# Shaping a minibinder against a helix-turn-helix regulator

The starting design was a 77-residue minibinder of four helices, set against a largely helical surface of its target, a helix-turn-helix transcriptional regulator from Streptosporangiales. Nothing was measured in a lab: the structures and the effect of each change were all computed.

Target sequence, possibly one domain of the protein: MLRALGHPVRLGIMRRLAARPETCACDFSDVFGLKQPTISQHLKVLREADLVTTRRRGNQICYSVHPDAILELTDTLGALAARPADATSRSGRTSGPGALDRVDRP

Starting binder sequence: PSSSARYRALIERLERKMPRFRRALERLLSGGDPEEFINNLEEDFEEAERNGFSEDSPEYTLLTGLGIAVMEMKARS

Predicted starting complex, target first:
């Protein structure tokens, strides 16, 4: 079983951004103990997925959670919860094979 | 361009490829504890790797976004 080294870092980045208004690029390397090119690659992936947005602050690039992306993900989860195709029958009936053509009401 | 349809397509692809993720998501969507979904994310990342999703694929990155969205939903309820 293999673990990708990148997924804990990206979740950690997003947790930090959710807890703070923004975090600037130079701070991430110290927080995660990773080299700057590695952090920059993770931030690029998150930016290309629209999970973060950037703002220039002087000579730094600072990152924040993309608020529209989170709202759209939350809305998408709500729509998935309402899916008719995944709605299991709430009747609680176990089906018997071949038994159930009862639309012919007596 | 709205990302909502893209997110749905990615989640549905993950559900088709990743049975453990699909079950965890079904429990969340059926009213399960959001903290359980968040705590299961490490297994979801491992399952994604077993299914050949690269770390920089949109599907893999979406798992991170789902974690944060569920944390935000929990904080708002």
């Amino acid at each position: 079983m293999l673990r990708a080294l990148g997924h804990p870092v990206r979740l950690g980045i997003m947790r930090r951004l959710a807890a703070r208004p923004e975090t600037c690029a130079c701070d991430f390397s110290d927080v995660f103990g990773l080299k700057q090119p590695t952090i920059s690659q993770h931030l690029k992936v998150l930016r290309e997925a629209d999970l973060v947005t950037t703002r220039r602050r002087g000579n730094q690039i600072c990152y924040s959670v993309h608020p529209d992306a989170i709202l759209e993900l939350t809305d998408t989860l709500g729509a998935l919860a309402a899916r008719p195709a995944d709605a299991t029958s709430r009747s609680g009936r176990t089906s018997g094979p071949g038994a159930l053509d009862r639309v012919d009401r007596p | 361009p709205s990302s909502s349809a893209r997110y749905r397509a990615l989640i549905e692809r993950l559900e088709r490829k990743m049975p453990r993720f699909r079950r965890a998501l079904e429990r969340l969507l059926s009213g399960g504890d959001p903290e359980e979904f968040i705590n299961n994310l490490e297994e979801d990342f491992e399952e994604a790797e077993r299914n050949g999703f690269s770390e920089d694929s949109p599907e893999y990155t979406l798992l991170t976004g789902l974690g944060i969205a569920v944390m935000e939903m929990k904080a708002r309820s």

The binder's fourth helix supplied much of the interface, with Thr61, Thr64, Leu66, Ile68 and Ala69 lying along a mostly nonpolar surface that included target Val45, Met14, Ile70, Leu73 and Leu77. To one side, binder Tyr7 and Ile11 in the first helix and Leu29 in the second covered the target helix bearing Leu73 and Leu80, while binder Glu12 and Glu15 formed salt bridges with target Arg83. To the other side, binder Phe45 and Tyr60 met target His7.

Each mutant was built on the best design so far, the current lead, and compared with it. Its substitutions were carried forward only if it became the lead.

## 1. V70Y

V70Y made the modelled interaction far weaker than that of the starting design. Binder Val70, in the fourth helix, had only grazed target Leu77, and with tyrosine there the binder could not be placed reliably. A large ring may not have fitted, but there were no dependable new contacts to confirm that.

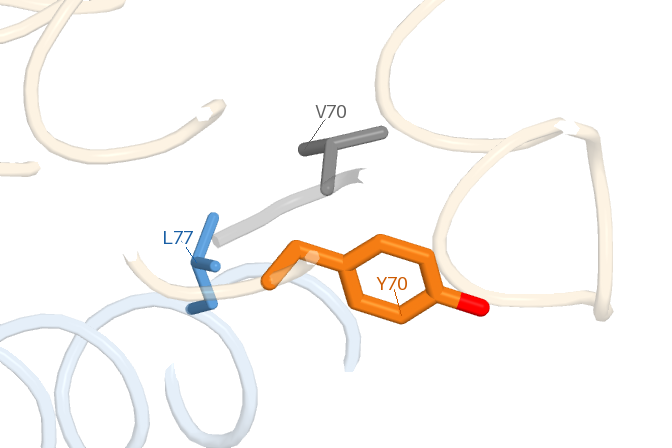
V70Y is shown near target Leu77, with the old side chain in gray, the new one in orange and the target in blue. These views use one predicted model apiece and draw its polar contacts as dashes; the discussion ignores those that don't recur across predictions.

## 2. L66Y

The L66Y mutant scored far below the current lead. Binder Leu66, also in the fourth helix, had rested against target Leu77, and the mutant yielded no trustworthy arrangement of the complex. Tyrosine's rigid ring and polar hydroxyl were probably a poor match for this leucine-to-leucine contact.

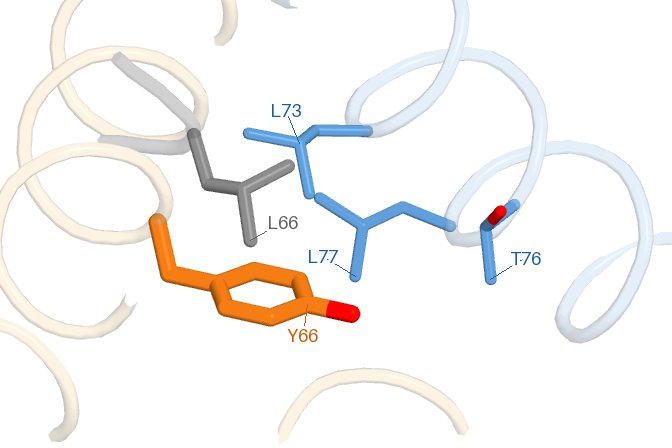
L66Y is shown with target Leu73, Thr76 and Leu77.

## 3. I11V/E42Y

With I11V/E42Y, the modelled interaction became much weaker. Binder Ile11 had leaned on target Leu80, whereas Glu42, in the binder's third helix, had no consistent partner. Valine removed a carbon from a nonpolar contact, and tyrosine exchanged a charge for bulk. The mutant's placement was uncertain, and either change could have been responsible.

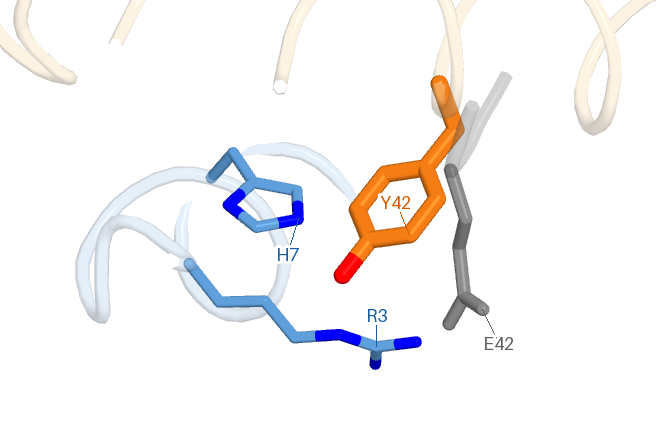
E42Y is overlaid on the earlier design's pose, beside target Arg3 and His7.

## 4. A69M

A69M scored below the current lead. In the fourth helix, binder Ala69 had touched target Leu73; methionine kept that contact and reached target Ile70, Thr74 and Leu77 too. The backbone of binder Ser4 also gained a hydrogen bond to target Thr76. These additions did not explain the decline, although the longer side chain may have crowded the helices.

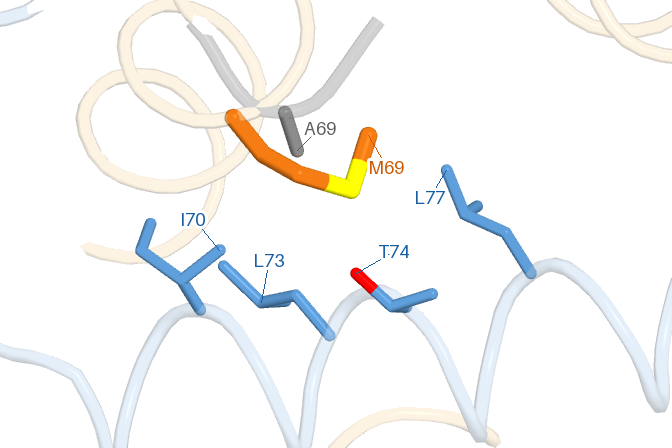
A69M is shown among target Ile70, Leu73, Thr74 and Leu77.

## 5. E42K/R50Q

The pair E42K/R50Q greatly weakened the modelled interaction. Neither of these third-helix binder residues had held a stable contact with the target, yet the mutant had no convincing position on it. One possibility was that a positive charge at binder position 42 suited the arginine-rich start of the target poorly, but its effect could not be separated from that of R50Q.

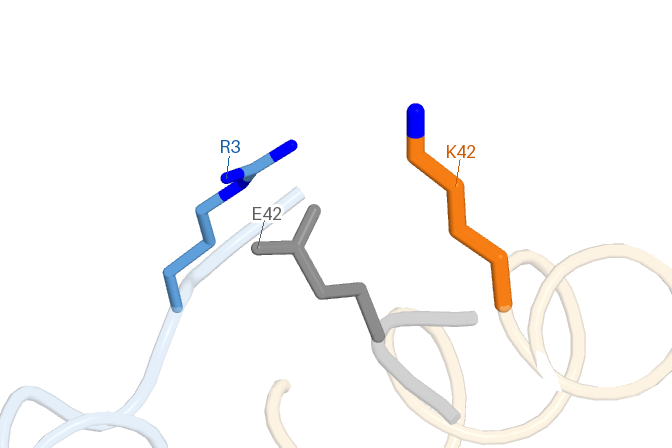
E42K is overlaid on the earlier design's pose, with target Arg3.

## 6. E35R/T61I

E35R/T61I strengthened the modelled interaction, and this mutant became the current lead. Binder position 35, in the third helix, had no lasting target contact before or after. In the fourth helix, Ile61 lay against target Val45 and Ala49, as threonine had. Binder Leu62 gained contact with target Leu73, while the backbone of binder Glu55 lost its hydrogen bond to target Arg10.

Replacing a hydroxyl with hydrocarbon plausibly suited the nonpolar valine and alanine. However, E35R also shifted the binder's charge, and neither substitution was tested alone.

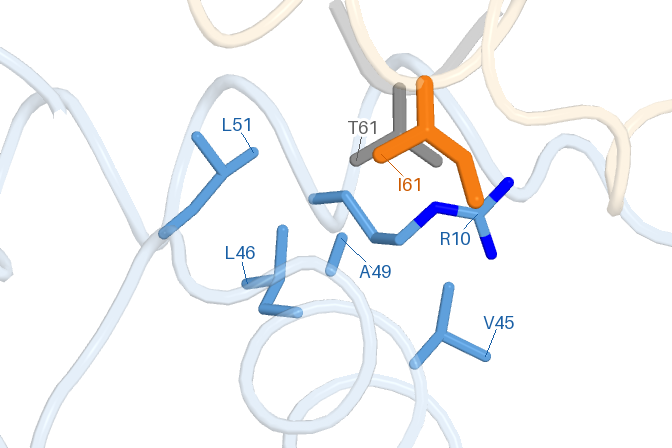
T61I is shown with target Arg10, Val45, Leu46, Ala49 and Leu51.

## 7. E42F

E42F fell far below the new lead. In that lead, binder Glu42 formed a hydrogen bond with target His7, which phenylalanine could not reproduce, and the mutant could not be positioned with any certainty. This time position 42 had changed alone, suggesting that losing the glutamate may also have hurt the earlier tyrosine and lysine mutants, even though the starting design lacked a steady bond there.

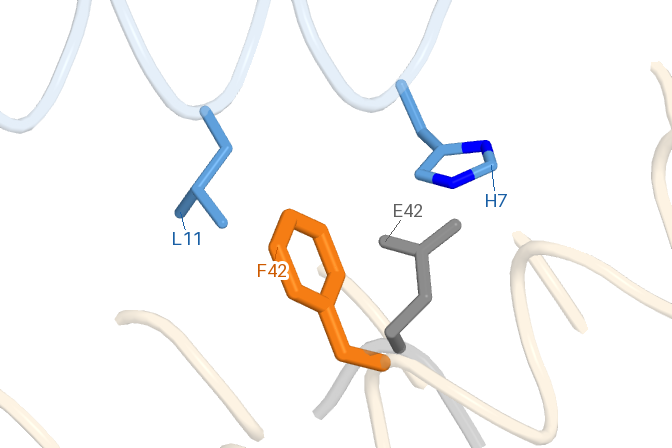
E42F is overlaid on the earlier design's pose, near target His7 and Leu11.

## 8. L41V

The modelled interaction got weaker with L41V. Binder Leu41, in the third helix, had only brushed target Leu11, and valine actually made fuller contact with it, so the interface offered no clear explanation. Valine is smaller and less favorable in helices, and it may have unsettled the binder's own fold.

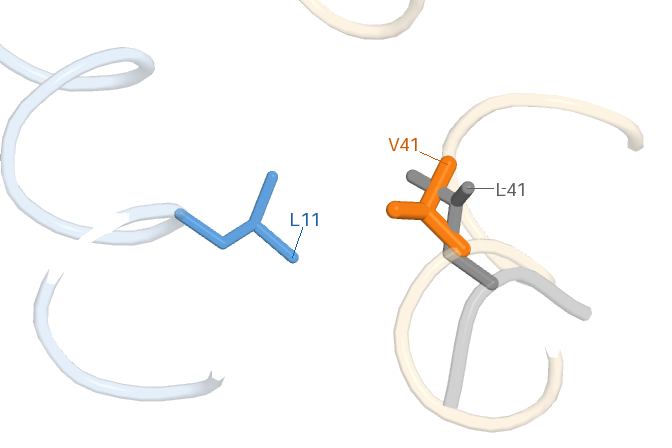
L41V is shown beside target Leu11.

## 9. S4N

S4N scored about level with the current lead and was not kept. Binder Ser4, early in the first helix, had skimmed target Glu72 and Thr76. The longer asparagine settled against Thr76 and hydrogen-bonded to it, and the backbone of binder Glu55 regained its bond to target Arg10. Such bonds may have added little because polar groups give up bonds with water to make them.

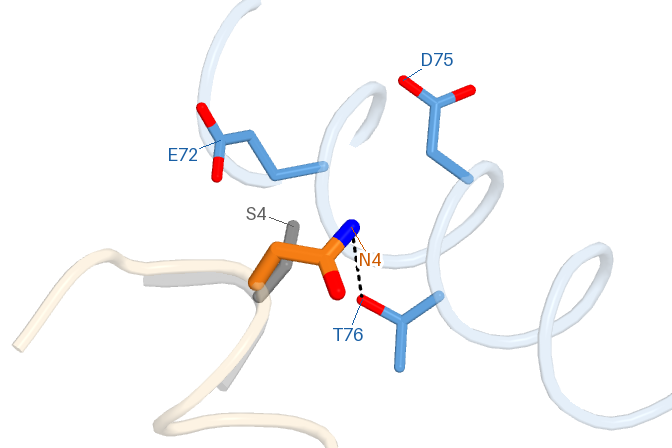
S4N is shown with target Glu72, Asp75 and Thr76.

## 10. I68L

I68L scored above the current lead and took its place. Binder Ile68, in the fourth helix, had contacted target Met14, Arg15 and Ile70; leucine kept Met14 and traded the others for Val65. The binder's third helix became more involved, with Leu41 meeting target Met14, and Glu42 and Phe45 meeting target Leu11. Meanwhile, binder Tyr60 let go of target His7, and binder Thr64 of target Leu11.

Leucine and isoleucine share a size and differ in branching, so the benefit probably came from shape, or from leucine's greater preference for helices.

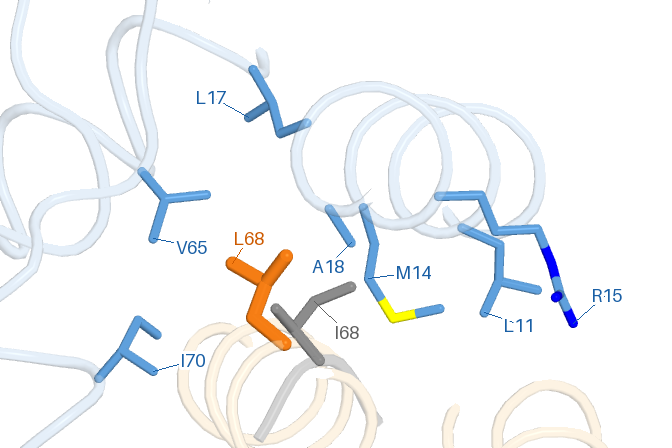
I68L is shown among target residues including Met14, Arg15, Val65 and Ile70.

## 11. R8M

R8M left the modelled interaction essentially unchanged, and the lead stood. Binder Arg8, in the first helix, had touched target Leu80 while sitting near the like charge of target Arg83. Methionine removed that pairing and contacted both Thr76 and Leu80 of the target. Any benefit may have been offset elsewhere, since binder Glu55, for example, lost its hydrogen bond to the backbone of target Gly6.

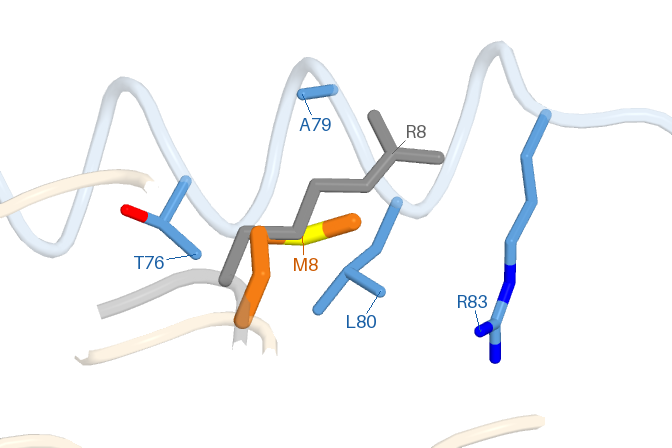
R8M is shown with target Thr76, Ala79, Leu80 and Arg83.

## 12. F45E

A far weaker modelled interaction followed from F45E. The ring of binder Phe45, in the third helix, had lain against target His7 and Leu11, whereas glutamate made only a glancing contact with target Arg10. Other contacts went too, including that between binder Leu68 and target Val65. A small charged group apparently could not replace the ring's broad nonpolar face, even with an arginine nearby.

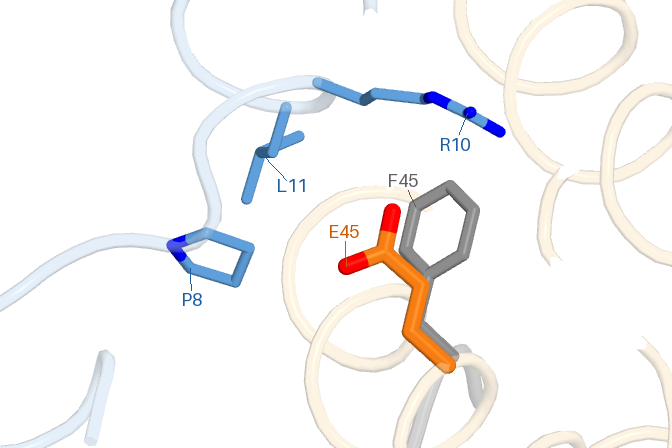
F45E is shown with target Pro8, Arg10 and Leu11, with the old binder overlaid on the new pose.

## 13. R20K

R20K made the modelled interaction stronger and was carried into a new lead. Neither arginine nor lysine at this site in the binder's second helix touched the target consistently, so the effect was presumably indirect. Binder Leu41 switched from target Met14 to Leu11, binder Phe45 added target Met14, and binder Glu46 reached target His7. Binder Glu55 and Ala69 lost their links to target Gly6 and Leu73, respectively. The contacts did not reveal why lysine brought this about.

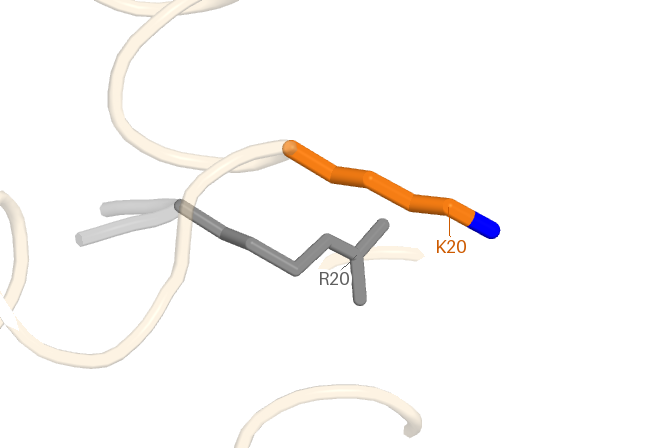
R20K is shown with no target residue close enough to be drawn.

## 14. L29W/F45H

L29W/F45H scored far below the current lead. Binder Leu29, in the second helix, had nestled against target Leu77, Leu80 and Ala81, and binder Phe45 had spanned target His7, Leu11 and Met14. No reliable complex emerged for the mutant. Tryptophan may have been too large for the first patch, or histidine too polar for the second; the pair left this unresolved.

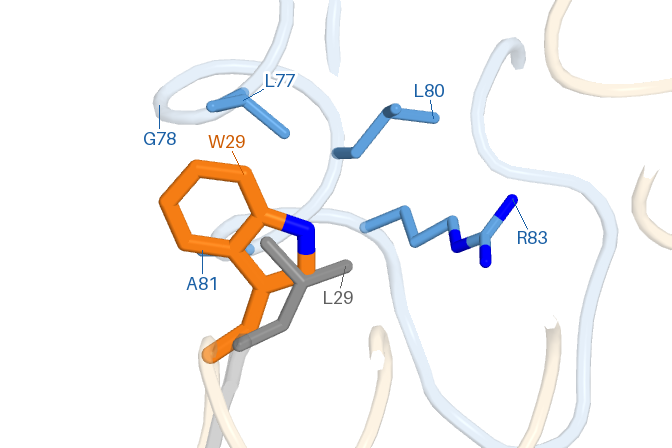
L29W is overlaid on the earlier design's pose, near target residues including Leu77, Leu80 and Ala81.

## 15. G67A

G67A weakened the modelled interaction sharply. Binder Gly67, in the fourth helix, had scarcely reached target Met14, and alanine's methyl group now pressed against it. Binder Glu46 lost target His7, binder Tyr60 lost target Arg10, and binder Glu55 exchanged its backbone bond to Arg10 for a salt bridge. Glycine probably allowed a close approach that even one methyl group disturbed.

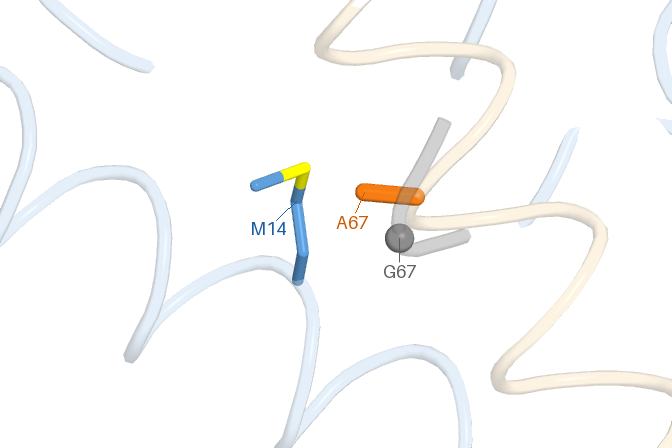
G67A is shown beside target Met14.

## 16. F45Q/L66V

The F45Q/L66V mutant landed far below the current lead. Binder Gln45 retained target His7 but lost the ring's contacts with Leu11 and Met14. Binder Val66 gave up leucine's contact with target Leu77 and only skirted Leu73, while binder Tyr60 and Thr64 lost interactions with target Arg10. Both substitutions removed nonpolar surface, and new contacts elsewhere along the fourth helix seemingly could not compensate.

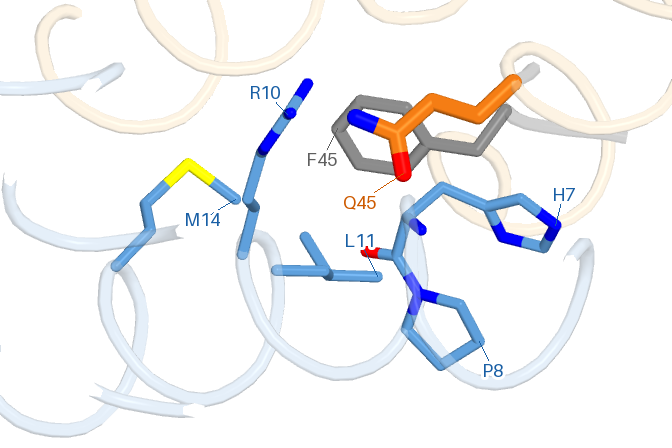
F45Q is shown with target His7, Pro8, Arg10, Leu11 and Met14.

## 17. Y7R/N39D

With Y7R/N39D, the modelled interaction was weaker. Binder Tyr7, in the first helix, had covered target Glu72, Leu73 and Thr76. Arginine kept the first two and formed a salt bridge with Glu72, but lost Thr76. In the third helix, binder Asp39 lightly touched target Arg15, where asparagine had had no regular partner. Binder Thr64 also lost its hydrogen bond to target Arg10. Matching charges apparently did not repay the losses, though neither substitution could be blamed alone.

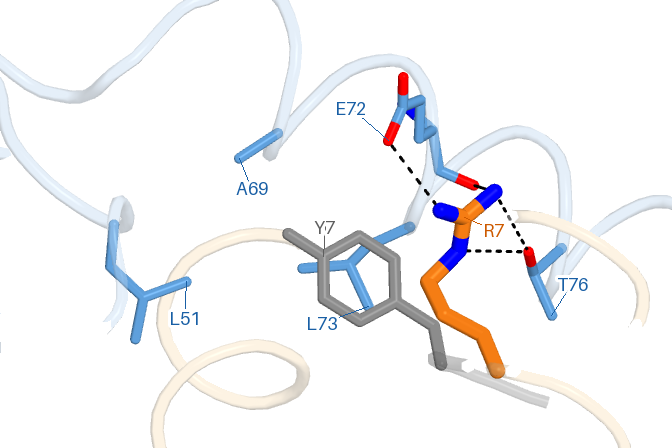
Y7R is shown with target residues including Glu72, Leu73 and Thr76.

## 18. E46S/E49R

E46S/E49R scored a long way below the current lead. Both binder positions faced target His7 from the third helix. Ser46 kept only a trace of glutamate's contact, while Arg49 hydrogen-bonded to the histidine as Glu49 had. These modest differences hardly explained so large a drop. Removing two negative charges and adding a positive one near target Arg3 may have mattered more.

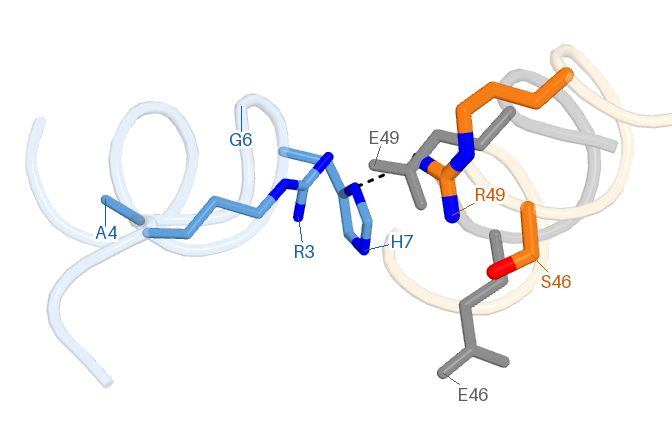
E46S/E49R is shown with target Arg3, Ala4, Gly6 and His7.

## 19. E55D

E55D made no clear difference to the modelled interaction and was not retained. Binder Glu55, in the loop before the fourth helix, had touched target His42 and bonded through its backbone to target Arg10. The shorter aspartate lost His42 but preserved the charge and the backbone bond, suggesting that the extra reach contributed little.

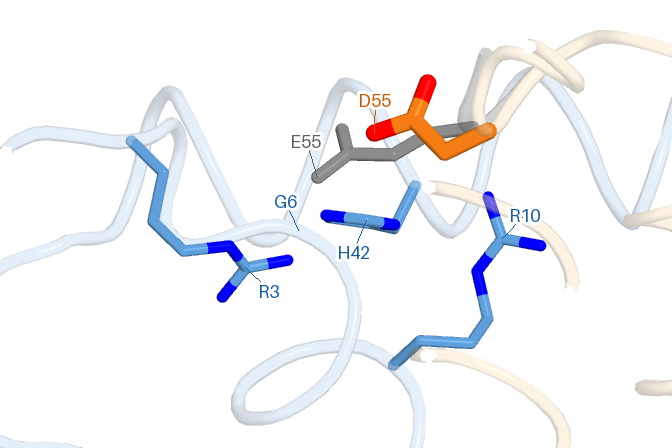
E55D is shown with target Arg3, Gly6, Arg10 and His42.

## The final design and what the target favored

The best design was the lead established by mutant 13. It carried R20K/E35R/T61I/I68L, scored far above the starting design and had a confidently predicted interface.

Final binder sequence: PSSSARYRALIERLERKMPKFRRALERLLSGGDPREFINNLEEDFEEAERNGFSEDSPEYILLTGLGLAVMEMKARS

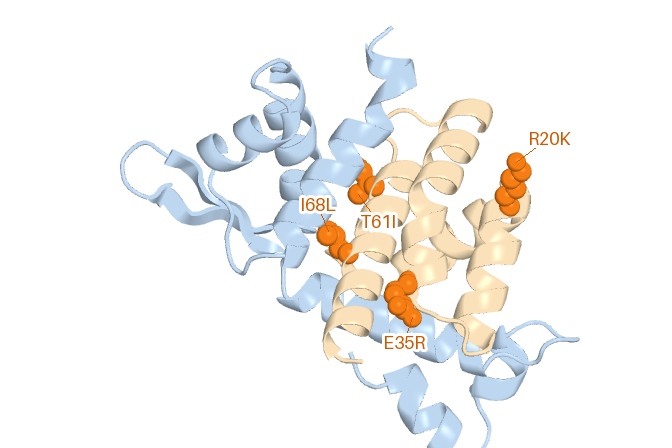
The final complex is shown with the target in pale blue, the binder in pale orange and the side chains that differ from the start as orange spheres.

The predictions favored a closely fitted, mostly nonpolar fourth helix. Binder Ile61 met target Val45, Ala49 and Leu51, binder Leu66 met target Leu77, and binder Leu68 met target Met14 and Val65. Among them, binder Thr64 combined packing with a hydrogen bond to target Arg10. Small residues were preferred at binder positions 67, 69 and 70, where each enlargement tried scored lower.

On the binder's third helix, the predictions favored an aromatic Phe45 across target His7, Leu11 and Met14, with leucine at position 41 and glutamates at 42, 46 and 49 around that histidine. On the opposite flank, binder Tyr7, Ile11 and Leu29 supplied aromatic and aliphatic cover for the target from Glu72 to Ala81, and binder Glu15 paired with target Arg83. The evidence for binder positions 7, 11, 29, 46, 49 and 61 came only from paired substitutions, and positions 15 and 64 were never varied.

By these predictions, the changes to avoid were added bulk at the tight positions of the fourth helix, polar replacements for Phe45, and loss of the acidic residues facing target His7. An extra contact or hydrogen bond was no guarantee of improvement. The modelled interaction was strongest with nonpolar side chains of suitable shape at the center and negative charge alongside the target's first helix.